The target is a peptidase from Pseudomonas, possibly a single domain of it.

Target sequence: MPLTKANQQLRRDLKAIALNLEQSCVDLGKLAEKLSDADAIALAGLVGTLYEESSRLAGYADEVKARRIVRGKAQ

Starting binder: DKKSKIFIYLEDEFEQFILSEKLQLKKVKKLAEDEEGEEEEKKEKVKRTRKRLKRRARRYGKFLAPLIYRIVGPDAVKEFKEYVKELIKLL

Predicted starting complex, target first:
């Protein structure tokens, strides 16, 4: 059975946000050479956290597809 | 010393990254086991996910390695890169 339109859109949104976060991690990583050592170390932690958040959102998209997360949208 | 503490911190950051990816892979495997559908498609999804997660881990390691070089010292880079390779095998 296909997902409802609301849940198809939710799944697509979660995947898009996860990809945007991953791209943001790549872009932030390029800035590290311009930062002080202390700032670069802090950025390493932040980038790691953002990759983790991206994985969580991708996981939620999988759960929408599996109907474990359901958006109850009226027409 | 301070450089040794920074080295350990950056190694810990990479290890935590790998543990998080292992958890994500476990969740994908569990969802695939519970889904209706062809076993071949389920196995392919898990395989694609593992490959994607390994690529991300290499990318994160490649981001950290220049920091090791610059902040800890060039001698530590080889050790860090070997650590990265060993941890990626856990995925």
């Amino acid at each position: 059975m296909p997902l409802t339109k609301a849940n198809q859109q939710l799944r697509r949104d979660l995947k898009a946000i996860a990809l945007n976060l991953e791209q943001s991690c790549v872009d932030l990583g390029k800035l590290a050479e311009k930062l002080s050592d202390a700032d670069a170390i802090a950025l390493a932690g932040l980038v790691g956290t953002l990759y983790e958040e991206s994985s969580r959102l991708a996981g939620y998209a999988d759960e929408v597809k599996a109907r474990r997360i359901v958006r109850g949208k009226a027409q | 010393d301070k450089k040794s503490k920074i080295f350990i911190y950056l190694e810990d950051e990479f290890e935590q990254f790998i543990l998080s990816e292992k958890l994500q892979l476990k969740k994908v495997k569990k969802l695939a086991e519970d889904e209706e559908g062809e076993e071949e498609e389920k196995k392919e999804k898990v395989k694609r996910t593992r490959k994607r997660l390994k690529r991300r881990a290499r990318r994160y390691g490649k981001f950290l390695a220049p920091l090791i070089y610059r902040i800890v010292g060039p001698d530590a880079v080889k050790e860090f890169k070997e650590y990265v390779k060993e941890l990626i095998k856990l995925l």

Every structure and outcome here is a model's prediction, and none has been checked by experiment.

## Round 1: R70Y

R70, in the binder's second helix, forms a salt bridge with target D37 and hydrogen bonds to the backbone of target A32, L35 and S36. Is the binder predicted to bind worse after R70Y?

Prediction: Yes, far worse.

The binder adopts a different pose, with Y70 against target G29 and K30. Arginine's long reach, charge and multiple hydrogen-bond donors probably anchor this end of the interface in a way tyrosine cannot.

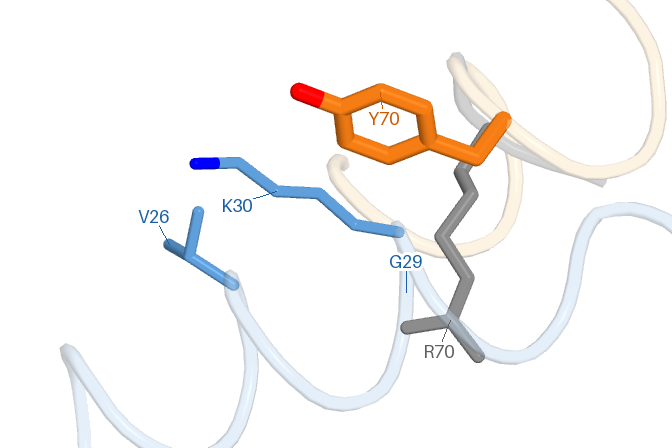
R70Y near target V26, G29 and K30, with the old binder overlaid on the new pose, the old side chain gray, the new one orange and target residues blue. Throughout, dashed lines are the polar contacts of just the one model drawn; the discussion ignores those that don't recur across predictions.

## Round 2: R70N

R70N puts a short, neutral side chain where the binder's arginine grips target D37 and the nearby backbone. Does it strengthen, weaken or preserve binding?

Prediction: Weakens it, by this estimate.

The pose changes again. N70 rests on target G29 and K30 and hydrogen bonds to the G29 backbone. Polarity alone seems insufficient without arginine's length and charge.

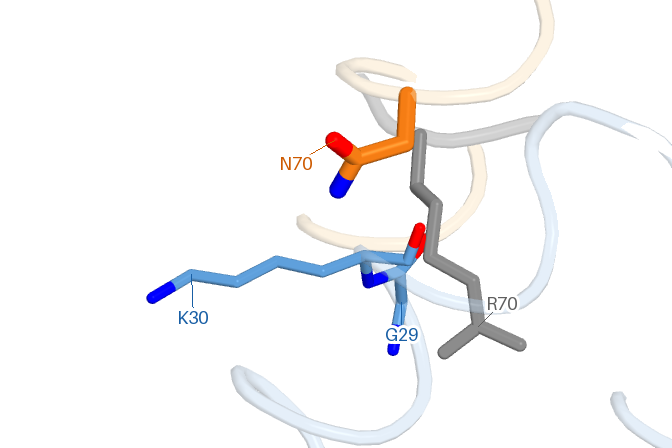
R70N beside target G29 and K30, with the old binder overlaid on the new pose.

## Round 3: F63N

F63, in the binder's second helix, lies against target G29, L43, A44 and V47. What is the expected outcome of F63N?

Prediction: Probably diminished binding.

N63 only grazes target C25, G29 and Y51, and binder R56 stops packing against target E22. A small polar group likely leaves this hydrophobic patch poorly filled.

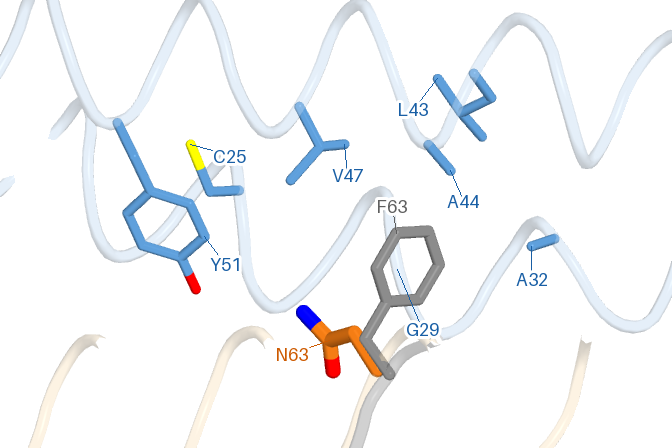
F63N among target C25, G29, A32, L43, A44, V47 and Y51.

## Round 4: Y60G

Y60, a helical turn earlier in the binder, covers target V47, G48 and Y51 and hydrogen bonds to the backbone of target A44. Does Y60G leave the target more firmly bound in the model?

Prediction: No, far less firmly.

The model cannot place the binder with confidence, so new contacts are unknown. Glycine removes the ring and its hydroxyl, and may also loosen the helix.

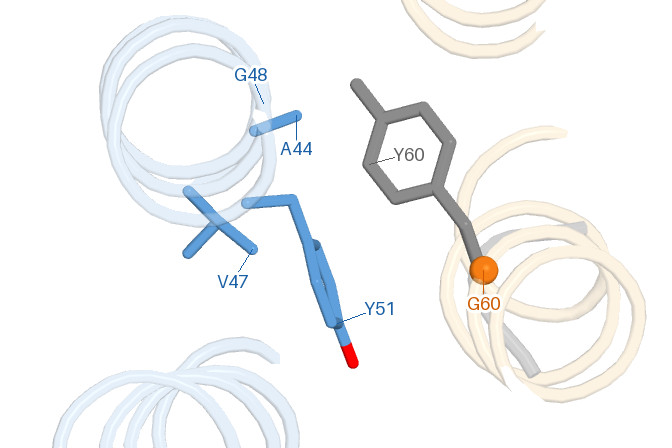
Y60G with target A44, V47, G48 and Y51.

## Round 5: L64F

L64, in the binder's second helix, just brushes target A44. What happens to predicted affinity with L64F?

Prediction: Affinity falls.

F64 does pack against target A44, but its neighbor F63 trades target V47 for A32, and binder R56 loses its packing on target E22. The added bulk may disturb neighbors that already fit well.

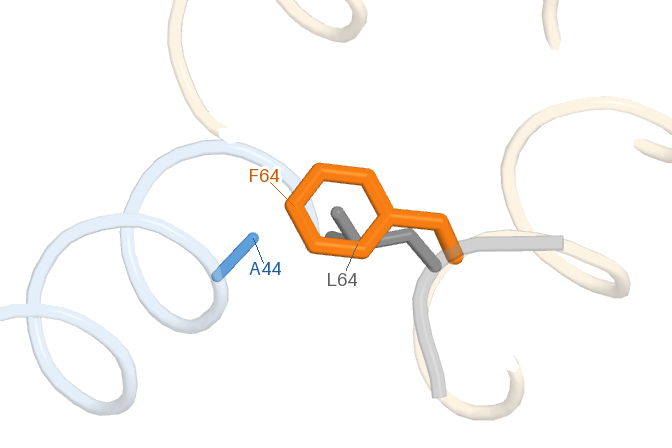
L64F beside target A44.

## Round 6: E35D+F63Y+R70K

Binder E35, in the loop, grazes target A66, F63 fills the patch around target L43 and V47, and R70 holds target D37 and the nearby backbone. Is E35D+F63Y+R70K expected to bind worse than the running best?

Prediction: Yes, far worse.

The pose shifts, and D35 has no lasting contact. Y63 hydrogen bonds to target E22 and lies against C25, V26 and Y51. K70 touches target A32 and bonds to the L35 backbone but lacks the salt bridge. Disturbing two anchors may explain the result, though no single edit can be blamed.

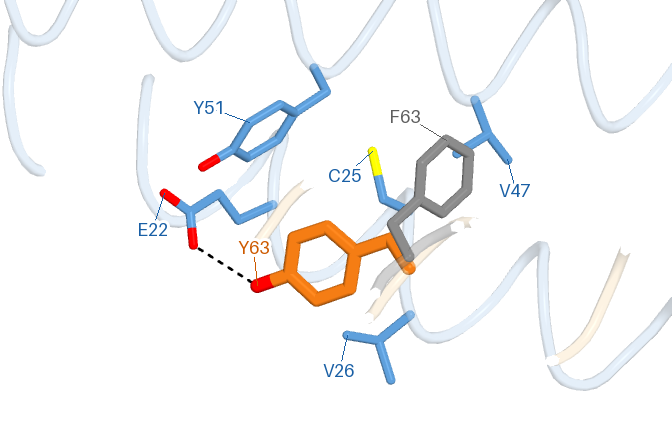
F63Y with target E22, C25, V26, V47 and Y51, the old binder overlaid on the new pose.

## Round 7: Q24A+R56W+L64V

Q24, in the binder's first helix, rests on target S55. Binder R56, in the second, pairs with target E22 and hydrogen bonds to S55 and the Y51 backbone, while binder L64 brushes target A44. Does Q24A+R56W+L64V strengthen, weaken or preserve binding?

Prediction: Weakens it, by this estimate.

A24 hardly reaches target S55, and V64 makes no stable contact. W56 hydrogen bonds to target E22 and lies against Y51, S54 and S55. Tryptophan may be too bulky for this polar spot, but its effect is not isolated.

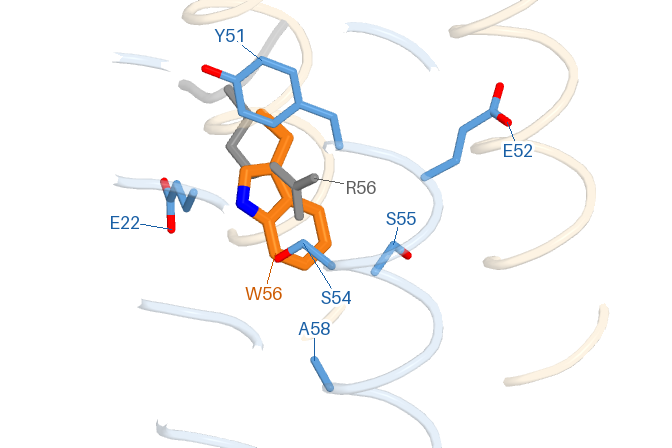
R56W among target E22, Y51, E52, S54, S55 and A58.

## Round 8: F17Y+R59I+Y60I

F17, in the binder's first helix, touches target Y51. Binder R59, in the second, pairs with target E22 and contacts V26, and binder Y60 covers target V47, G48 and Y51. What is the expected outcome of F17Y+R59I+Y60I?

Prediction: Probably much diminished binding.

No reliable pose emerges. Losing Y60 is a plausible cause, given round 4, although the other edits may contribute.

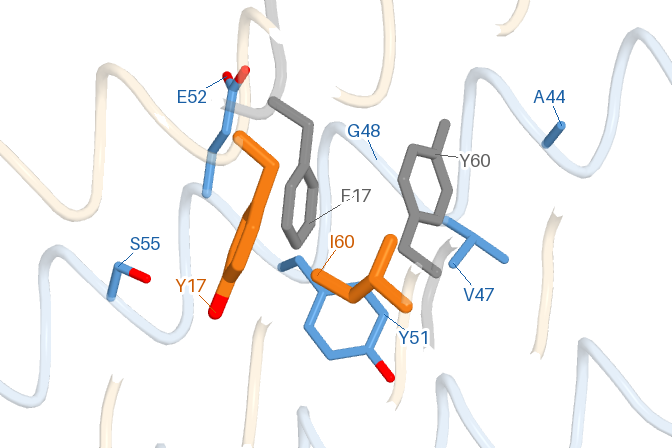
Y60I and F17Y with target A44, V47, G48, Y51, E52 and S55.

## Round 9: R59Q

R59Q alters only the binder arginine that forms a salt bridge with target E22 and leans on V26. Is the target modelled as more firmly bound than with the running best?

Prediction: Yes, more firmly.

Q59 hydrogen bonds to target E22 and packs against both E22 and Y51. Binder F17 gains target G48 and E52, and binder E35 replaces D34 as the partner of target R68, though some other contacts go. The shorter amide may fit between E22 and Y51 better than arginine. R59Q joins the running best.

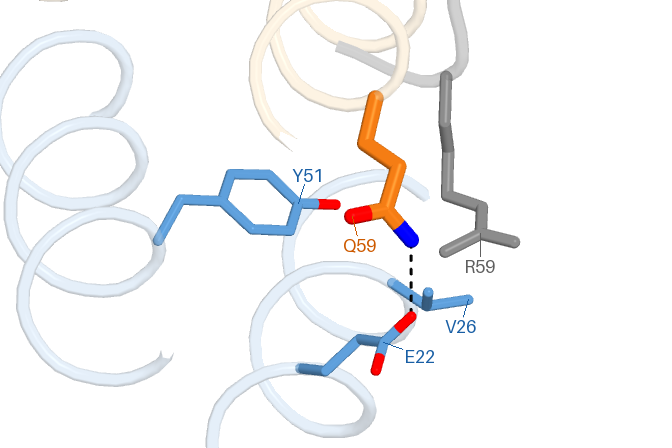
R59Q with target E22, V26 and Y51.

## Round 10: L31V

L31, late in the binder's first helix, lies against target R68. What happens to predicted affinity with L31V?

Prediction: Affinity holds about steady.

V31 keeps that contact, although binder R56 loses a hydrogen bond to target S54. A smaller hydrophobic group seems sufficient here. The edit is not kept.

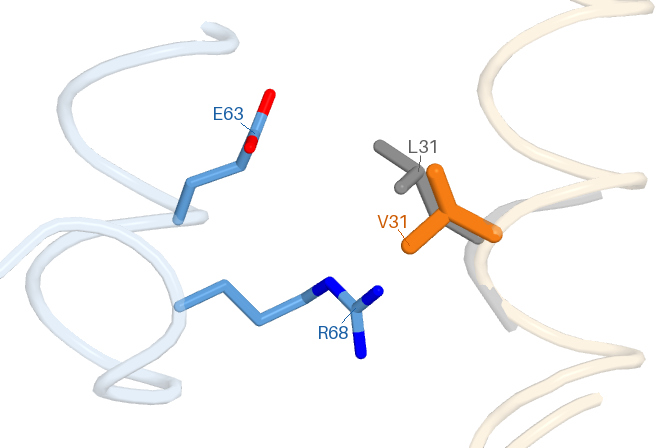
L31V near target E63 and R68.

## Round 11: E13Y+Q24T+T49Y

These binder residues touch the target only lightly: first-helix E13 at G45, Q24 at E52, S55 and R56, and second-helix T49 at D62. Is E13Y+Q24T+T49Y predicted to bind worse than the running best?

Prediction: No, about the same.

Y13 lies on target I41, A44 and G45, and Y49 on target A58 and G59, each adding a hydrogen bond to the target's backbone. T24 has no lasting contact, while binder F17 loses target G48 and binder R52 loses target A58. Gains and losses may cancel, and the running best stays.

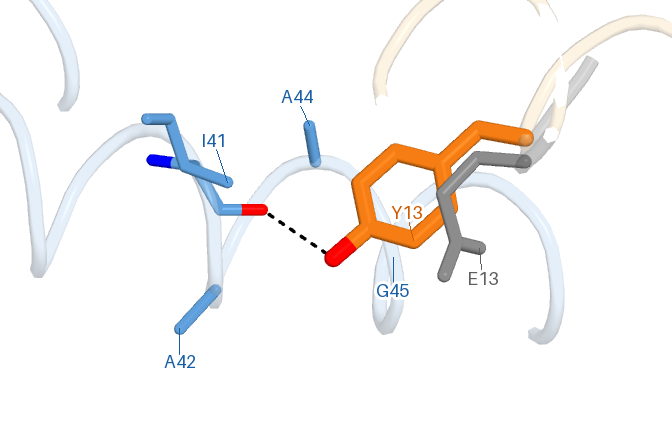
E13Y with target I41, A42, A44 and G45.

## Round 12: Q24G

Binder Q24 skims target E52, S55 and R56 from the first helix. Does Q24G strengthen, weaken or preserve binding?

Prediction: Weakens it, by this estimate.

G24 makes no stable contact, but neither did T24 in round 11, so contacts alone do not explain this. Glycine's flexibility may unsettle the helix.

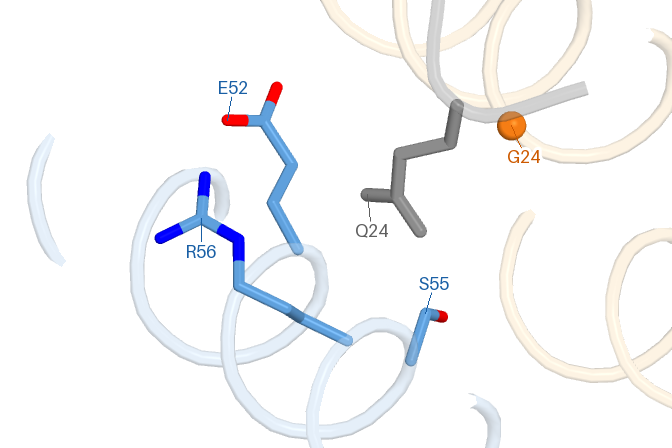
Q24G near target E52, S55 and R56.

## Round 13: G37Y+K45E+R56Q

G37, in the binder's loop, has no regular partner. In the second helix, binder K45 sits near the similarly charged target R68, while binder R56 pairs with target E22, touches Y51 and hydrogen bonds to S54. What is the expected outcome of G37Y+K45E+R56Q?

Prediction: Probably improved binding.

Y37 reaches target A66. E45 forms a salt bridge with target R68, though it also lies against the negative D62. Q56 packs against target E22 and Y51 and keeps the S54 bond. Binder R48 now pairs with target D62, and binder Q24 and Q59 hydrogen bond to target S55 and Y51, respectively. Turning repulsion into attraction at R68 may help, but the credit cannot be divided. All three edits are carried forward.

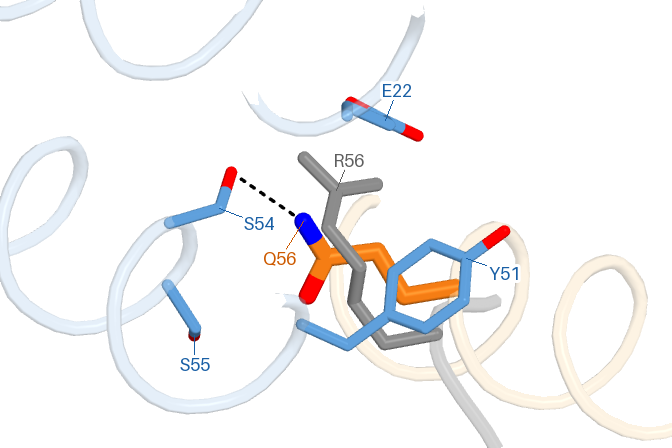
R56Q with target E22, Y51, S54 and S55.

## Round 14: L31V

In the new running best, binder L31 still rests on target R68. Does L31V now leave the target more firmly bound in the model?

Prediction: No, about as firmly.

V31 again preserves the contact, suggesting that leucine's extra carbon matters little here. L31 stays.

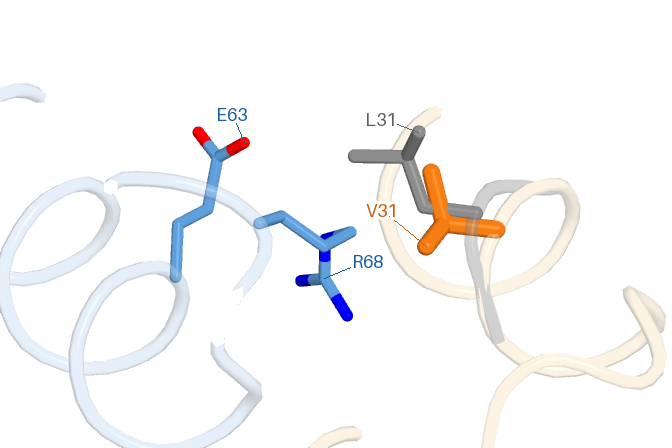
L31V beside target E63 and R68.

## Round 15: L31K+R52N+Y60Q

Binder L31 touches target R68. In the second helix, binder R52 pairs with target D62, hydrogen bonds to S55 and contacts A58, while binder Y60 spans target A44, V47, G48 and Y51. What happens to predicted affinity with L31K+R52N+Y60Q?

Prediction: Affinity falls.

K31 forms a salt bridge with target E63, but N52 only grazes target A58. Q60 keeps the bond to the target's A44 backbone yet packs against Y51 alone. Losing the ring and the R52 interactions probably outweighs the new charge pair, though the edits are not separated.

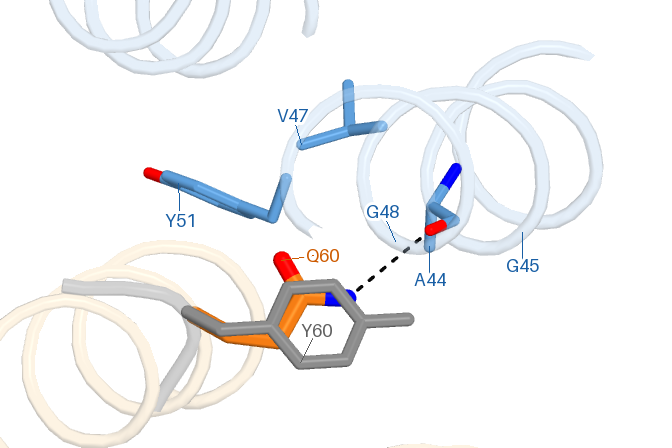
Y60Q with target A44, G45, V47, G48 and Y51.

## Round 16: I71M

I71, at the end of the binder's second helix, lies against target D37 and I41. Is the binder predicted to bind worse after I71M?

Prediction: No, about the same.

M71 keeps both contacts. Binder Q56 gains a hydrogen bond to target E22, while binder I6 loses target I41. Either hydrophobic side chain seems to serve, and the edit is not kept.

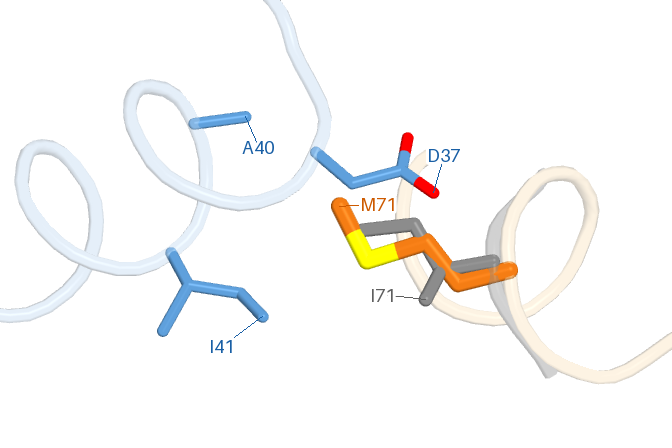
I71M with target D37, A40 and I41.

## What the predictions favor

The best design overall comes from round 13 and carries G37Y+K45E+R56Q+R59Q. It is predicted to bind far better than the starting binder, with a confidently modelled interface.

Final binder: DKKSKIFIYLEDEFEQFILSEKLQLKKVKKLAEDEEYEEEEKKEEVKRTRKRLKRQARQYGKFLAPLIYRIVGPDAVKEFKEYVKELIKLL

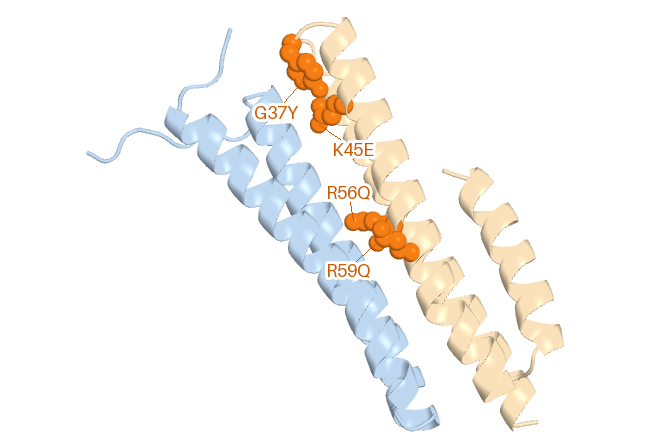
The whole final complex, with the target pale blue, the binder pale orange and side chains that differ from the start as orange spheres.

The predictions favor an interface carried by the binder's second helix. They call for tyrosine at 60, covering target A44, V47, G48 and Y51, and phenylalanine at 63, filling the hydrophobic patch around target L28, A32, L43 and V47. Position 70 wants arginine, which reaches both target D37 and the adjacent backbone.

Beside target E22 and Y51, glutamine is favored at binder position 59, and suits 56 as part of a combined change. That same change brings glutamate at 45 opposite target R68 and tyrosine at 37 against target A66, with binder R48 and R52 meeting target D62. At the edges, the binder tolerates leucine or valine at 31 and isoleucine or methionine at 71.

The predictions argue against replacing binder Y60, F63 or R70, enlarging L64 to phenylalanine, and putting glycine at helical positions 24 or 60. Extra contacts alone do not guarantee a predicted gain, especially when established ones are lost.